Substitutions in a nanobody directed at a DUF4325 domain-containing protein

The binder, a nanobody (VHH), covers a mostly helical surface of a DUF4325 domain-containing protein from Alphaproteobacteria. A stretch near the target's C-terminus supplies most of this surface, with nonpolar side chains flanked by charged and polar ones. Every structure here is modeled, so each binding effect is a prediction rather than a measurement.

Target sequence: MTEISIARDFSRTPGGRFRRHGPFSGEDFRERHLEGALVAALKSGEPIVIQFDGVAGLPSSFLEEAFGGLVRRHPNESVVRLLQFSATERALLPYVALAKQYVQEAAVSA

Starting nanobody: QVQLVESGGGLVQAGGSLRLSCAASGSTFGIILMGWYRQAPGKQRELVAAIFDDGYIHYADSVKGRFTLSRDNAKNTVYLQMNSLKPEDTAVYYCNVMLKKPYWGQGTQVTVSS

Predicted structure:
């Protein structure tokens, strides 16, 4: 099982969609953390757990590029099954809901 | 298996008010939050407000002081009172209900003219 903490392993305040428009983007997070974790998860069959606790804010464009983007780049249905989103902070649960929606939408479009 | 019925959208002048409602029916035991998201043309869906089963409410900064979320627990219905509306509030508003997974309504259009 691979756990990636957005706050601890990347940024407490992620930026927007693309690397070229600022630091800590969804593109940056996907390329630096998610792509490698996916390779390992596909081999092991164990999920990637994305820990939301500790972030101070989450732009919707970050979430869509990181997670929707991962699904689009890997149109294998295993990505949807392998991603898990975790939060114990109640204020973050609406963002968990949004991330799940983006993954589902990307899967339908792929 | 949750069904969501949204209502209350429409066209309104800047500075006006609208009240959205969303009723959840079906297998509604165990709802942990209900809320509203919105998506403006060319933008991504964003959180507006969410209310939890114990009454705690989270608002996006852009709507604090202008929007009020409330819930009728007996009817599994949430209401979004939108006051002091601005053209930037123009969007499709989506109801969301979270159990083990999120459920989404089909959306209701809110258009705020200047």
């Amino acid at each position: 099982m691979t756990e990636i903490s957005i706050a601890r392993d990347f940024s407490r305040t992620p930026g927007g969609r693309f690397r070229r428009h600022g630091p800590f983007s969804g593109e940056d997070f996907r390329e630096r953390h998610l792509e490698g974790a996916l390779v390992a998860a596909l081999k092991s069959g164990e999920p990637i757990v994305i820990q939301f606790d500790g972030v101070a804010g989450l732009p919707s464009s970050f979430l869509e590029e990181a997670f929707g983007g991962l699904v689009r780049r890997h149109p294998n249905e295993s990505v949807v099954r392998l991603l898990q989103f975790s939060a114990t902070e109640r204020a973050l649960l609406p963002y968990v809901a949004l991330a799940k929606q983006y993954v589902q939408e990307a899967a339908v479009s792929a | 298996q949750v069904q969501l019925v949204e209502s209350g959208g429409g066209l309104v002048q800047a500075g006006g008010s609208l009240r959205l409602s969303c009723a959840a029916s079906g297998s509604t035991f165990g709802i942990i939050l209900m809320g509203w998201y919105r998506q403006a043309p060319g933008k991504q869906r964003e959180l507006v407000a969410a209310i939890f089963d114990d009454g705690y409410i989270h608002y996006a900064d852009s709507v604090k002081g202008r929007f009020t979320l409330s819930r009728d627990n007996a009817k599994n219905t949430v209401y979004l009172q939108m006051n002091s509306l601005k053209p930037e509030d123009t969007a499709v508003y989506y109801c969301n209900v979270m159990l083990k997974k999120p459920y989404w309504g089909q959306g209701t259009q809110v258009t705020v003219s200047s």

Residues are numbered sequentially along each chain, without an antibody numbering scheme. Each step makes substitutions in the parent, the best nanobody so far, and is compared with it.

Step 1 makes D53E in CDR2, and the predicted change in binding is a large decrease. In the parent, D53 forms a salt bridge with target R90, whereas the variant cannot be placed reliably on the target. Glutamate keeps the charge but adds a methylene group, which suggests that reach matters here.

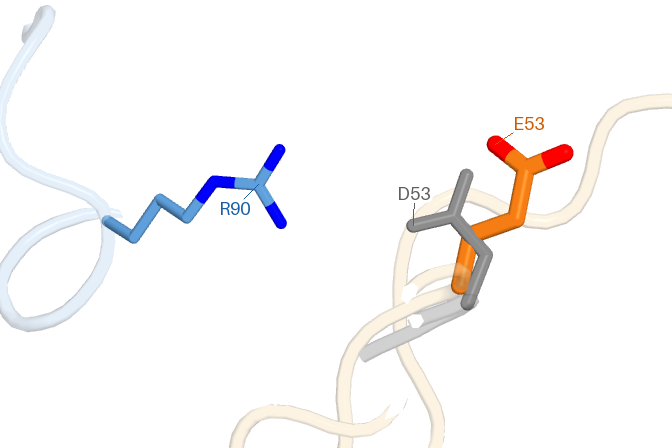
D53E beside target R90, with the old side chain in gray, the new one in orange and the target residue in blue. Each close-up shows one of several predicted models, with close polar atoms joined by dashes; the description keeps to bonds found in a majority of the models.

With H58W in CDR2, step 2, predicted binding weakens sharply. H58 only grazes target A91 and Y95, and the variant has no dependable binding mode. The larger indole ring may not fit beside these residues.

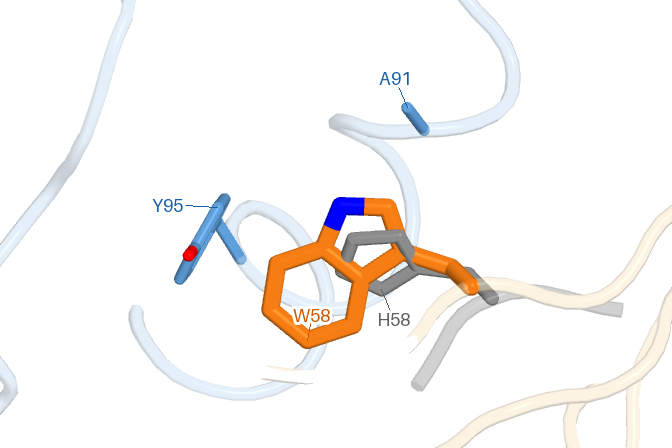
H58W with target A91 and Y95.

The step 3 variant, carrying F52Q and H58Y in CDR2 and P102E in CDR3, is predicted to bind far worse. F52 lies against target R90, L93 and P94, H58 near target A91 and Y95, and P102 against target A97 and K100. No convincing complex emerges. Making two nonpolar contact residues polar is a plausible cause, but the three effects cannot be separated.

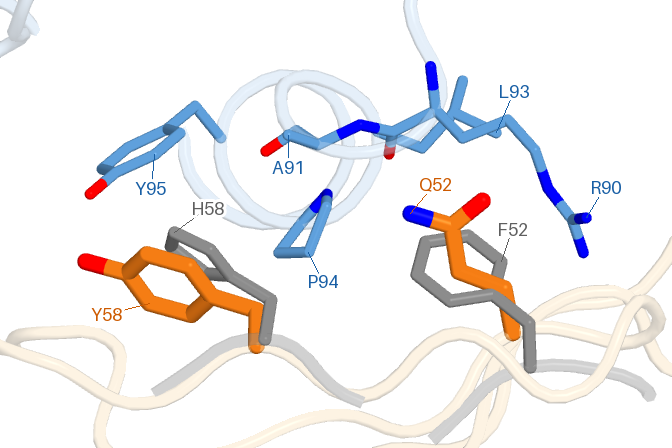
F52Q and H58Y overlaid on the parent's pose, with target R90, A91, L93, P94 and Y95.

In step 4, the modeled binding of the F52K and D53N variant falls far below the parent's. Its placement is uncertain. Lysine brings a positive charge to a position facing target R90, while asparagine removes a negative charge that pairs with it, so the combination probably suits this arginine poorly.

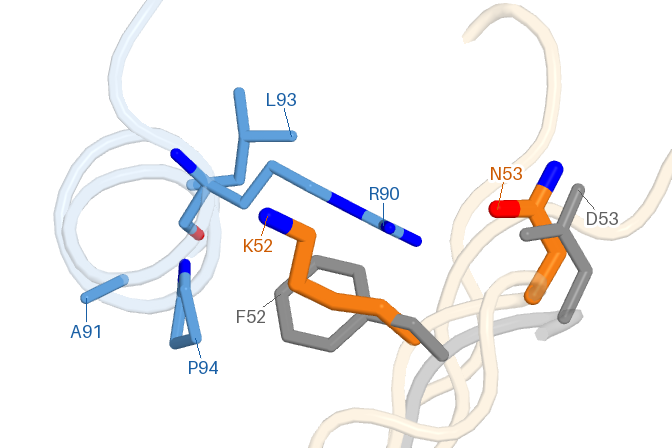
F52K and D53N overlaid on the parent's pose, with target R90, A91, L93 and P94.

Step 5 combines L33F in CDR1 with I57T in CDR2, and the computed effect is a large increase in binding. F33 rests on target L93 and P94, as leucine does, and neither residue at position 57 holds a steady target contact. Elsewhere, framework Q44 gains hydrogen bonds to target R17 and S60 but loses contact with target E64, and binder K100 loses its backbone hydrogen bond to target K100. The aromatic ring may cover the nonpolar patch more fully, although an indirect contribution from T57 is possible. Both substitutions are carried forward.

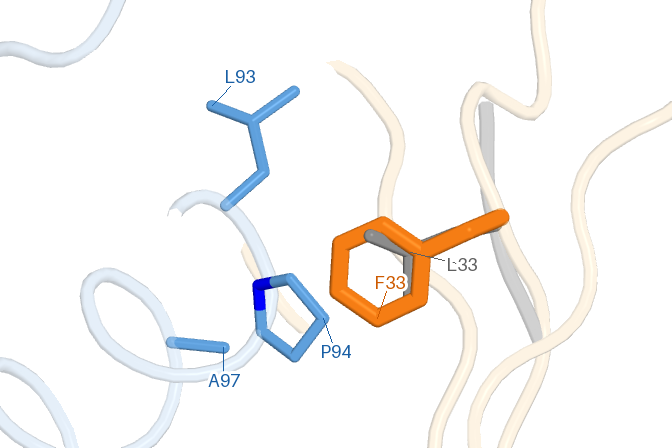
L33F with target L93, P94 and A97.

With D54E in CDR2 and N96T and P102L in CDR3, step 6, predicted binding drops steeply. In the parent, D54 forms a salt bridge with target R90, N96 brushes target A97, and P102 meets target A97 and K100. The variant finds no clear orientation. A longer acid may disturb the salt bridge, but either CDR3 change could also contribute.

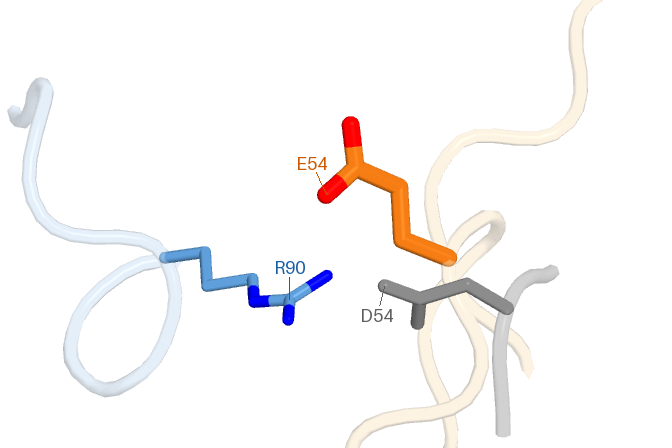
D54E overlaid on the parent's pose, with target R90.

The step 7 variant, with F33Q, H58R and the CDR3 substitution M98V, is expected to bind much worse. It gives up the ring against target L93 and P94, a histidine that now hydrogen-bonds to target Y95, and a methionine lightly touching target A97 and K100. No reliable complex results, perhaps partly because glutamine covers a nonpolar patch poorly.

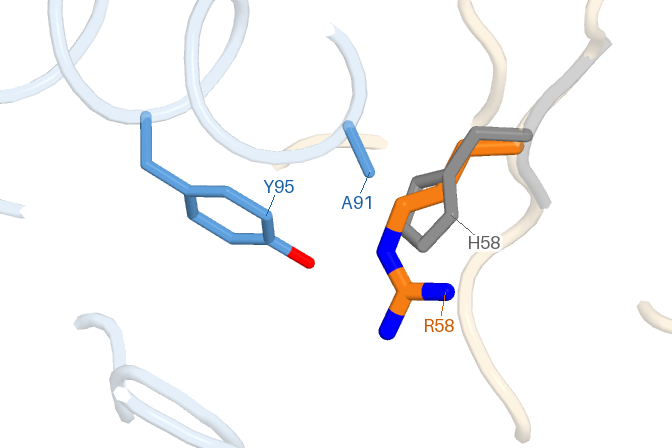
H58R overlaid on the parent's pose, with target A91 and Y95.

Step 8 pairs F33L with Y56F in CDR2, and the variant greatly underperforms the parent in predicted binding. F33 on target L93 and P94 reverts to leucine, and Y56, which lies against target R90, loses its hydroxyl. The binding mode becomes uncertain. Since the starting design does adopt a pose with leucine, the reversion alone may not explain this.

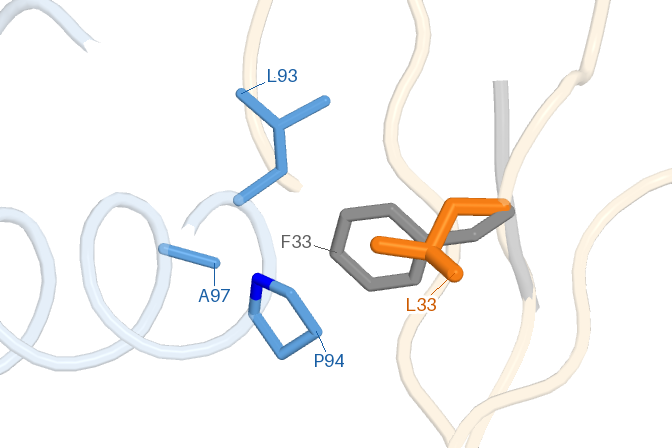
F33L overlaid on the parent's pose, with target L93, P94 and A97.

For D54Y, step 9, the predicted change is a large loss of binding. The salt bridge to target R90 disappears and the nanobody sits differently, with Y54 contacting target S60 and hydrogen-bonding to target Y102. These new contacts do not appear to compensate, suggesting that the aspartate helps set the parent's orientation.

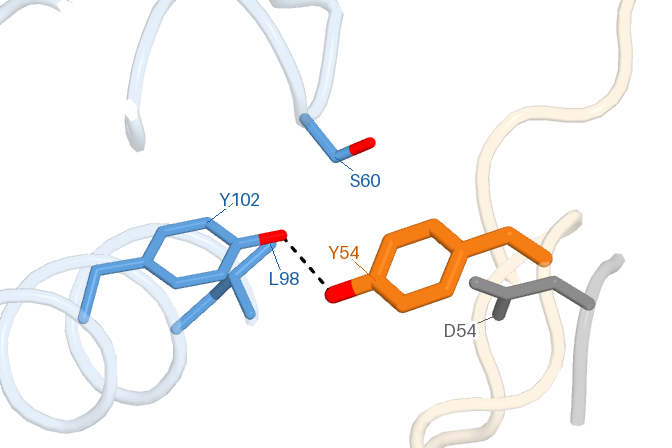
D54Y with the parent overlaid on the variant's pose, beside target S60, L98 and Y102.

With K100S in CDR3, step 10, predicted binding improves. Both the old and new residues make only marginal contact with target K100, while binder Q44 regains contact with target E64. Removing a positive charge near a target lysine may relieve repulsion, though the local contacts show no clear cause. K100S is carried forward.

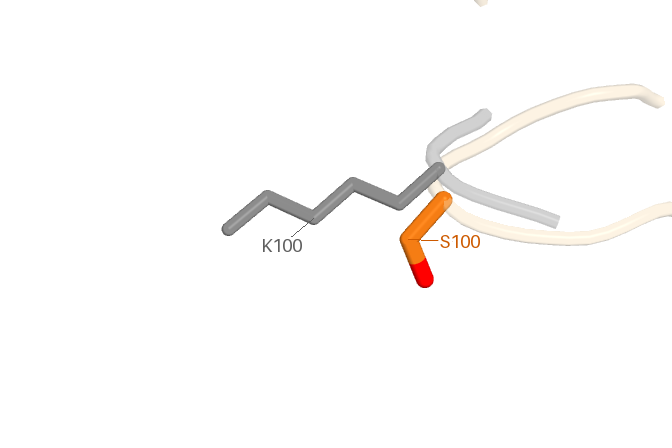
K100S in the binder, with no target residue close enough to be drawn.

The F33N and D54Y variant of step 11 is predicted to bind far worse. It lacks both the ring on target L93 and P94 and the acid paired with target R90, and cannot be positioned with confidence. D54Y is already unfavorable alone in step 9, so the cost of F33N is unknown.

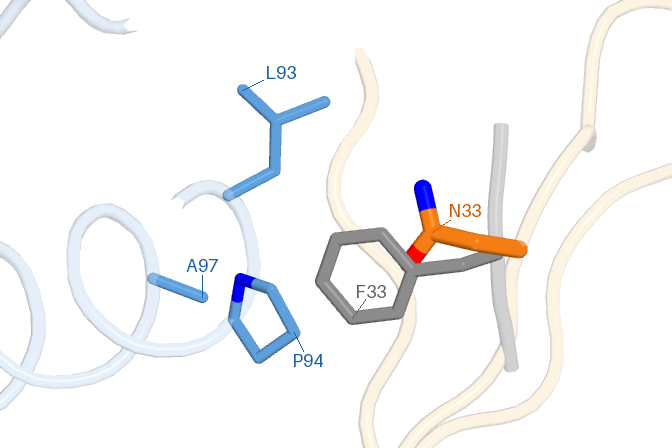
F33N overlaid on the parent's pose, with target L93, P94 and A97.

In step 12, the H58M, M98L and P102V variant outperforms the parent in modeled binding. M58 trades the hydrogen bond to target Y95 for packing against target A91, P94 and Y95. Binder L98 reaches target L93, where the methionine only skims target A97 and K100. V102 keeps the contact with target A97 but not K100, and binder F52 picks up target P94. Broader nonpolar coverage is a likely explanation, though no single substitution can be credited. All three enter the parent.

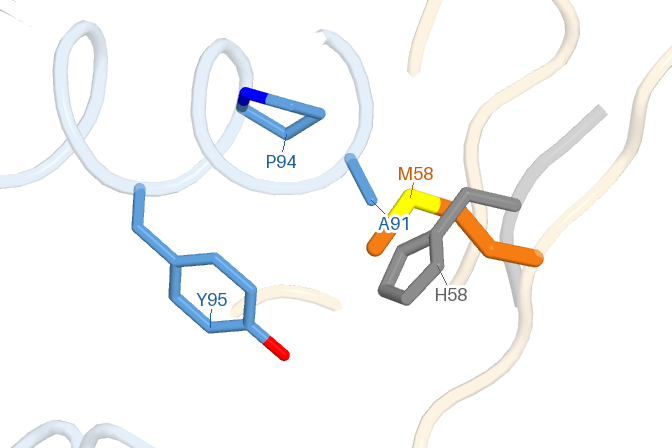
H58M with target A91, P94 and Y95.

Step 13 makes L98G in the binder, and the computed change in binding is a large decrease. Glycine has no side chain to set against target L93, and no well-defined complex remains. Both the lost packing and a more flexible CDR3 could be responsible.

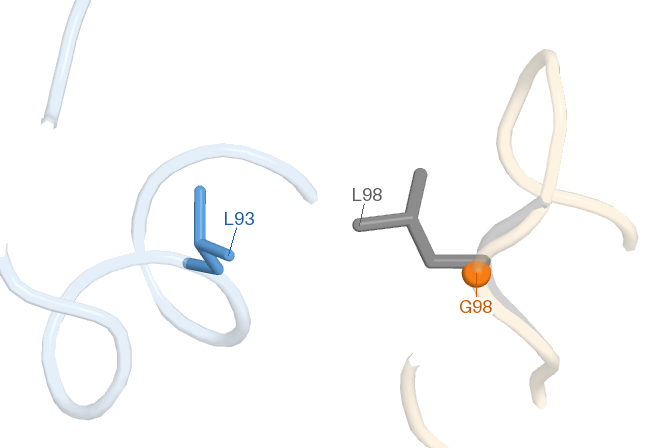
L98G overlaid on the parent's pose, with target L93.

With D54E alone, step 14, predicted binding weakens greatly. The parent's salt bridge to target R90 gives way to an unresolved binding mode, even though the charge is conserved. Taken with D54Y, this suggests that position 54 depends on the short reach of aspartate and that charge alone is insufficient.

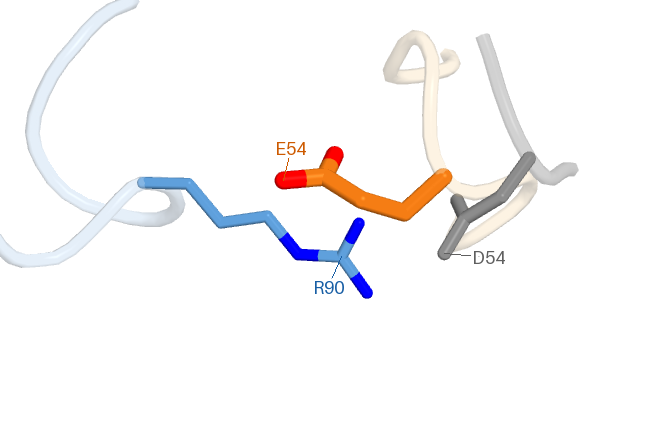
D54E superimposed on the parent's pose, beside target R90.

The step 15 variant, I32Y in CDR1, is expected to bind worse. I32 scarcely reaches target L93, whereas Y32 lies against target R90 and L93, and binder V102 gains contact with target K100. The added contacts do not explain the decline.

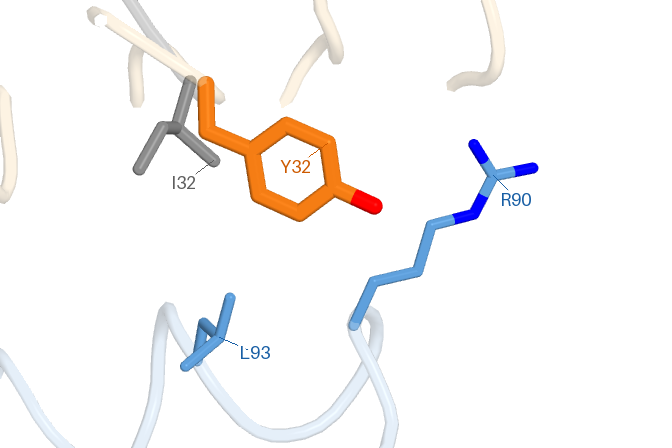
I32Y with target R90 and L93.

In step 16, the predicted binding of the F33N and F52Y variant trails the parent's by a wide margin. In the parent, both rings meet target P94, with F33 also on target L93 and F52 on target R90. The variant has no trustworthy placement, possibly because both substitutions bring polar groups to a largely nonpolar contact.

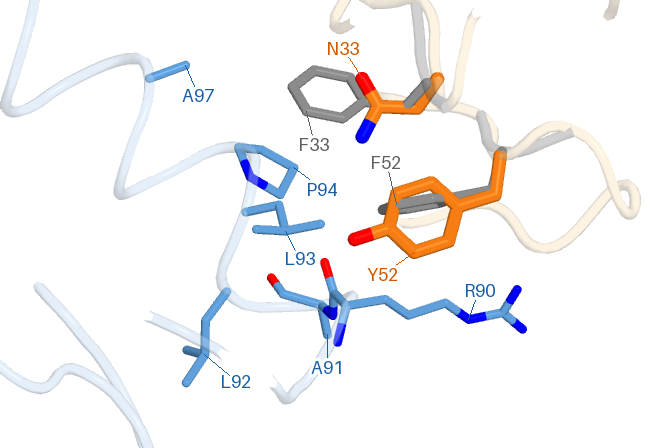
F52Y and F33N overlaid on the parent's pose, with target residues including R90, L93 and P94.

For F52I, step 17, the modeled effect is a large decrease in binding. I52 still contacts target R90 and P94, but binder Y56 shifts from target R90 to A91, and binder Q44 no longer packs against target S60 and S61. A branched side chain may seat the nanobody less well than a flat ring, so hydrophobicity alone seems inadequate.

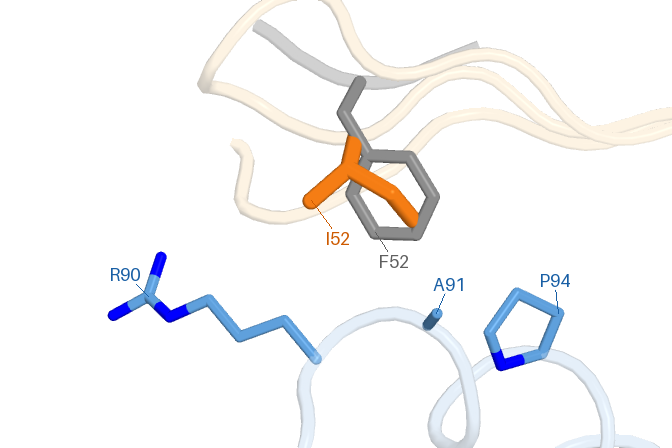
F52I with target R90, A91 and P94.

With L98K in the binder, step 18, predicted binding falls sharply. The leucine against target L93 is lost, and the variant's orientation is uncertain. A charged side chain probably suits this nonpolar spot poorly, which agrees with the need for packing inferred from glycine.

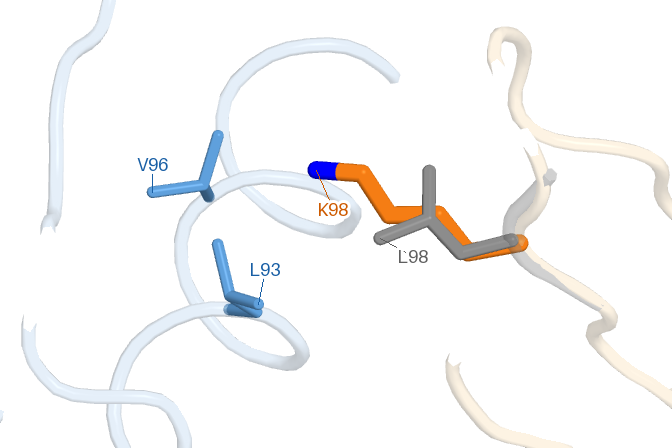
L98K overlaid on the parent's pose, with target L93 and V96.

The F33Y, Y56R and L98V variant of step 19 is predicted to bind far worse, and it adopts a different pose. Y33 leaves target L93, contacts target P94 and Y95, and hydrogen-bonds to the backbone of target A91. R56 leaves target R90 to lie against target L98, with a hydrogen bond to target Q101 and a salt bridge to target E105. V98 loses target L93 and only grazes target A56, G57, A91 and Y95. The new polar bonds apparently do not make up for the parent's arrangement.

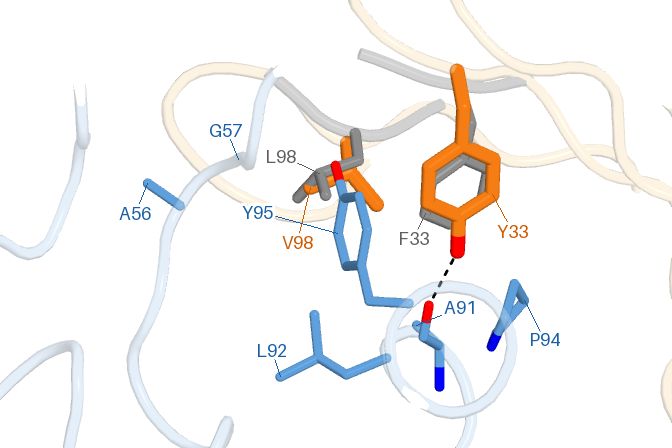
F33Y and L98V with the parent overlaid on the variant's pose, beside target residues including A91, P94 and Y95.

The best design is the step 12 variant, which carries L33F, I57T, H58M, M98L, K100S and P102V. It is predicted to bind far better than the starting nanobody, and its interface is modeled with confidence.

Final nanobody: QVQLVESGGGLVQAGGSLRLSCAASGSTFGIIFMGWYRQAPGKQRELVAAIFDDGYTMYADSVKGRFTLSRDNAKNTVYLQMNSLKPEDTAVYYCNVLLSKVYWGQGTQVTVSS

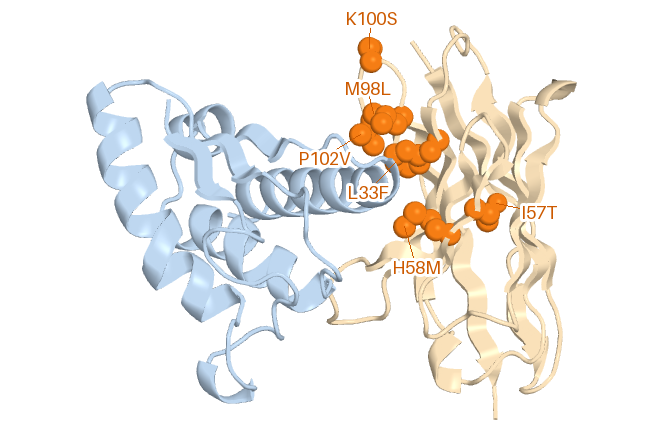
The final complex, with the target in pale blue, the binder in pale orange and the side chains that differ from the start as orange spheres.

The predictions favor a binder that covers target A91, L93, P94, Y95 and A97 with nonpolar side chains: phenylalanine at binder positions 33 and 52, methionine at 58, leucine at 98 and valine at 102. Single substitutions support binder F52 and L98, while the others are supported only in combination. Target R90 is best met by aspartate at 54, with binder F52 and Y56 alongside, and serine is preferred to lysine at binder position 100.

The unchanged framework carries much of the remaining interface. Binder Y37 hydrogen-bonds to the backbone of target P94, which binder L47 and A50 also contact. Binder Q44 hydrogen-bonds to target R17 and S60, binder R45 meets target L98, Q101 and Y102, and binder W104 rests on target Q101. The predictions disfavor longer acids at binder positions 53 and 54, tyrosine at 32 or 54, isoleucine at 52, tryptophan at 58, and glycine or lysine at 98. Every combination with a more polar residue at 33 or 52 also fares poorly.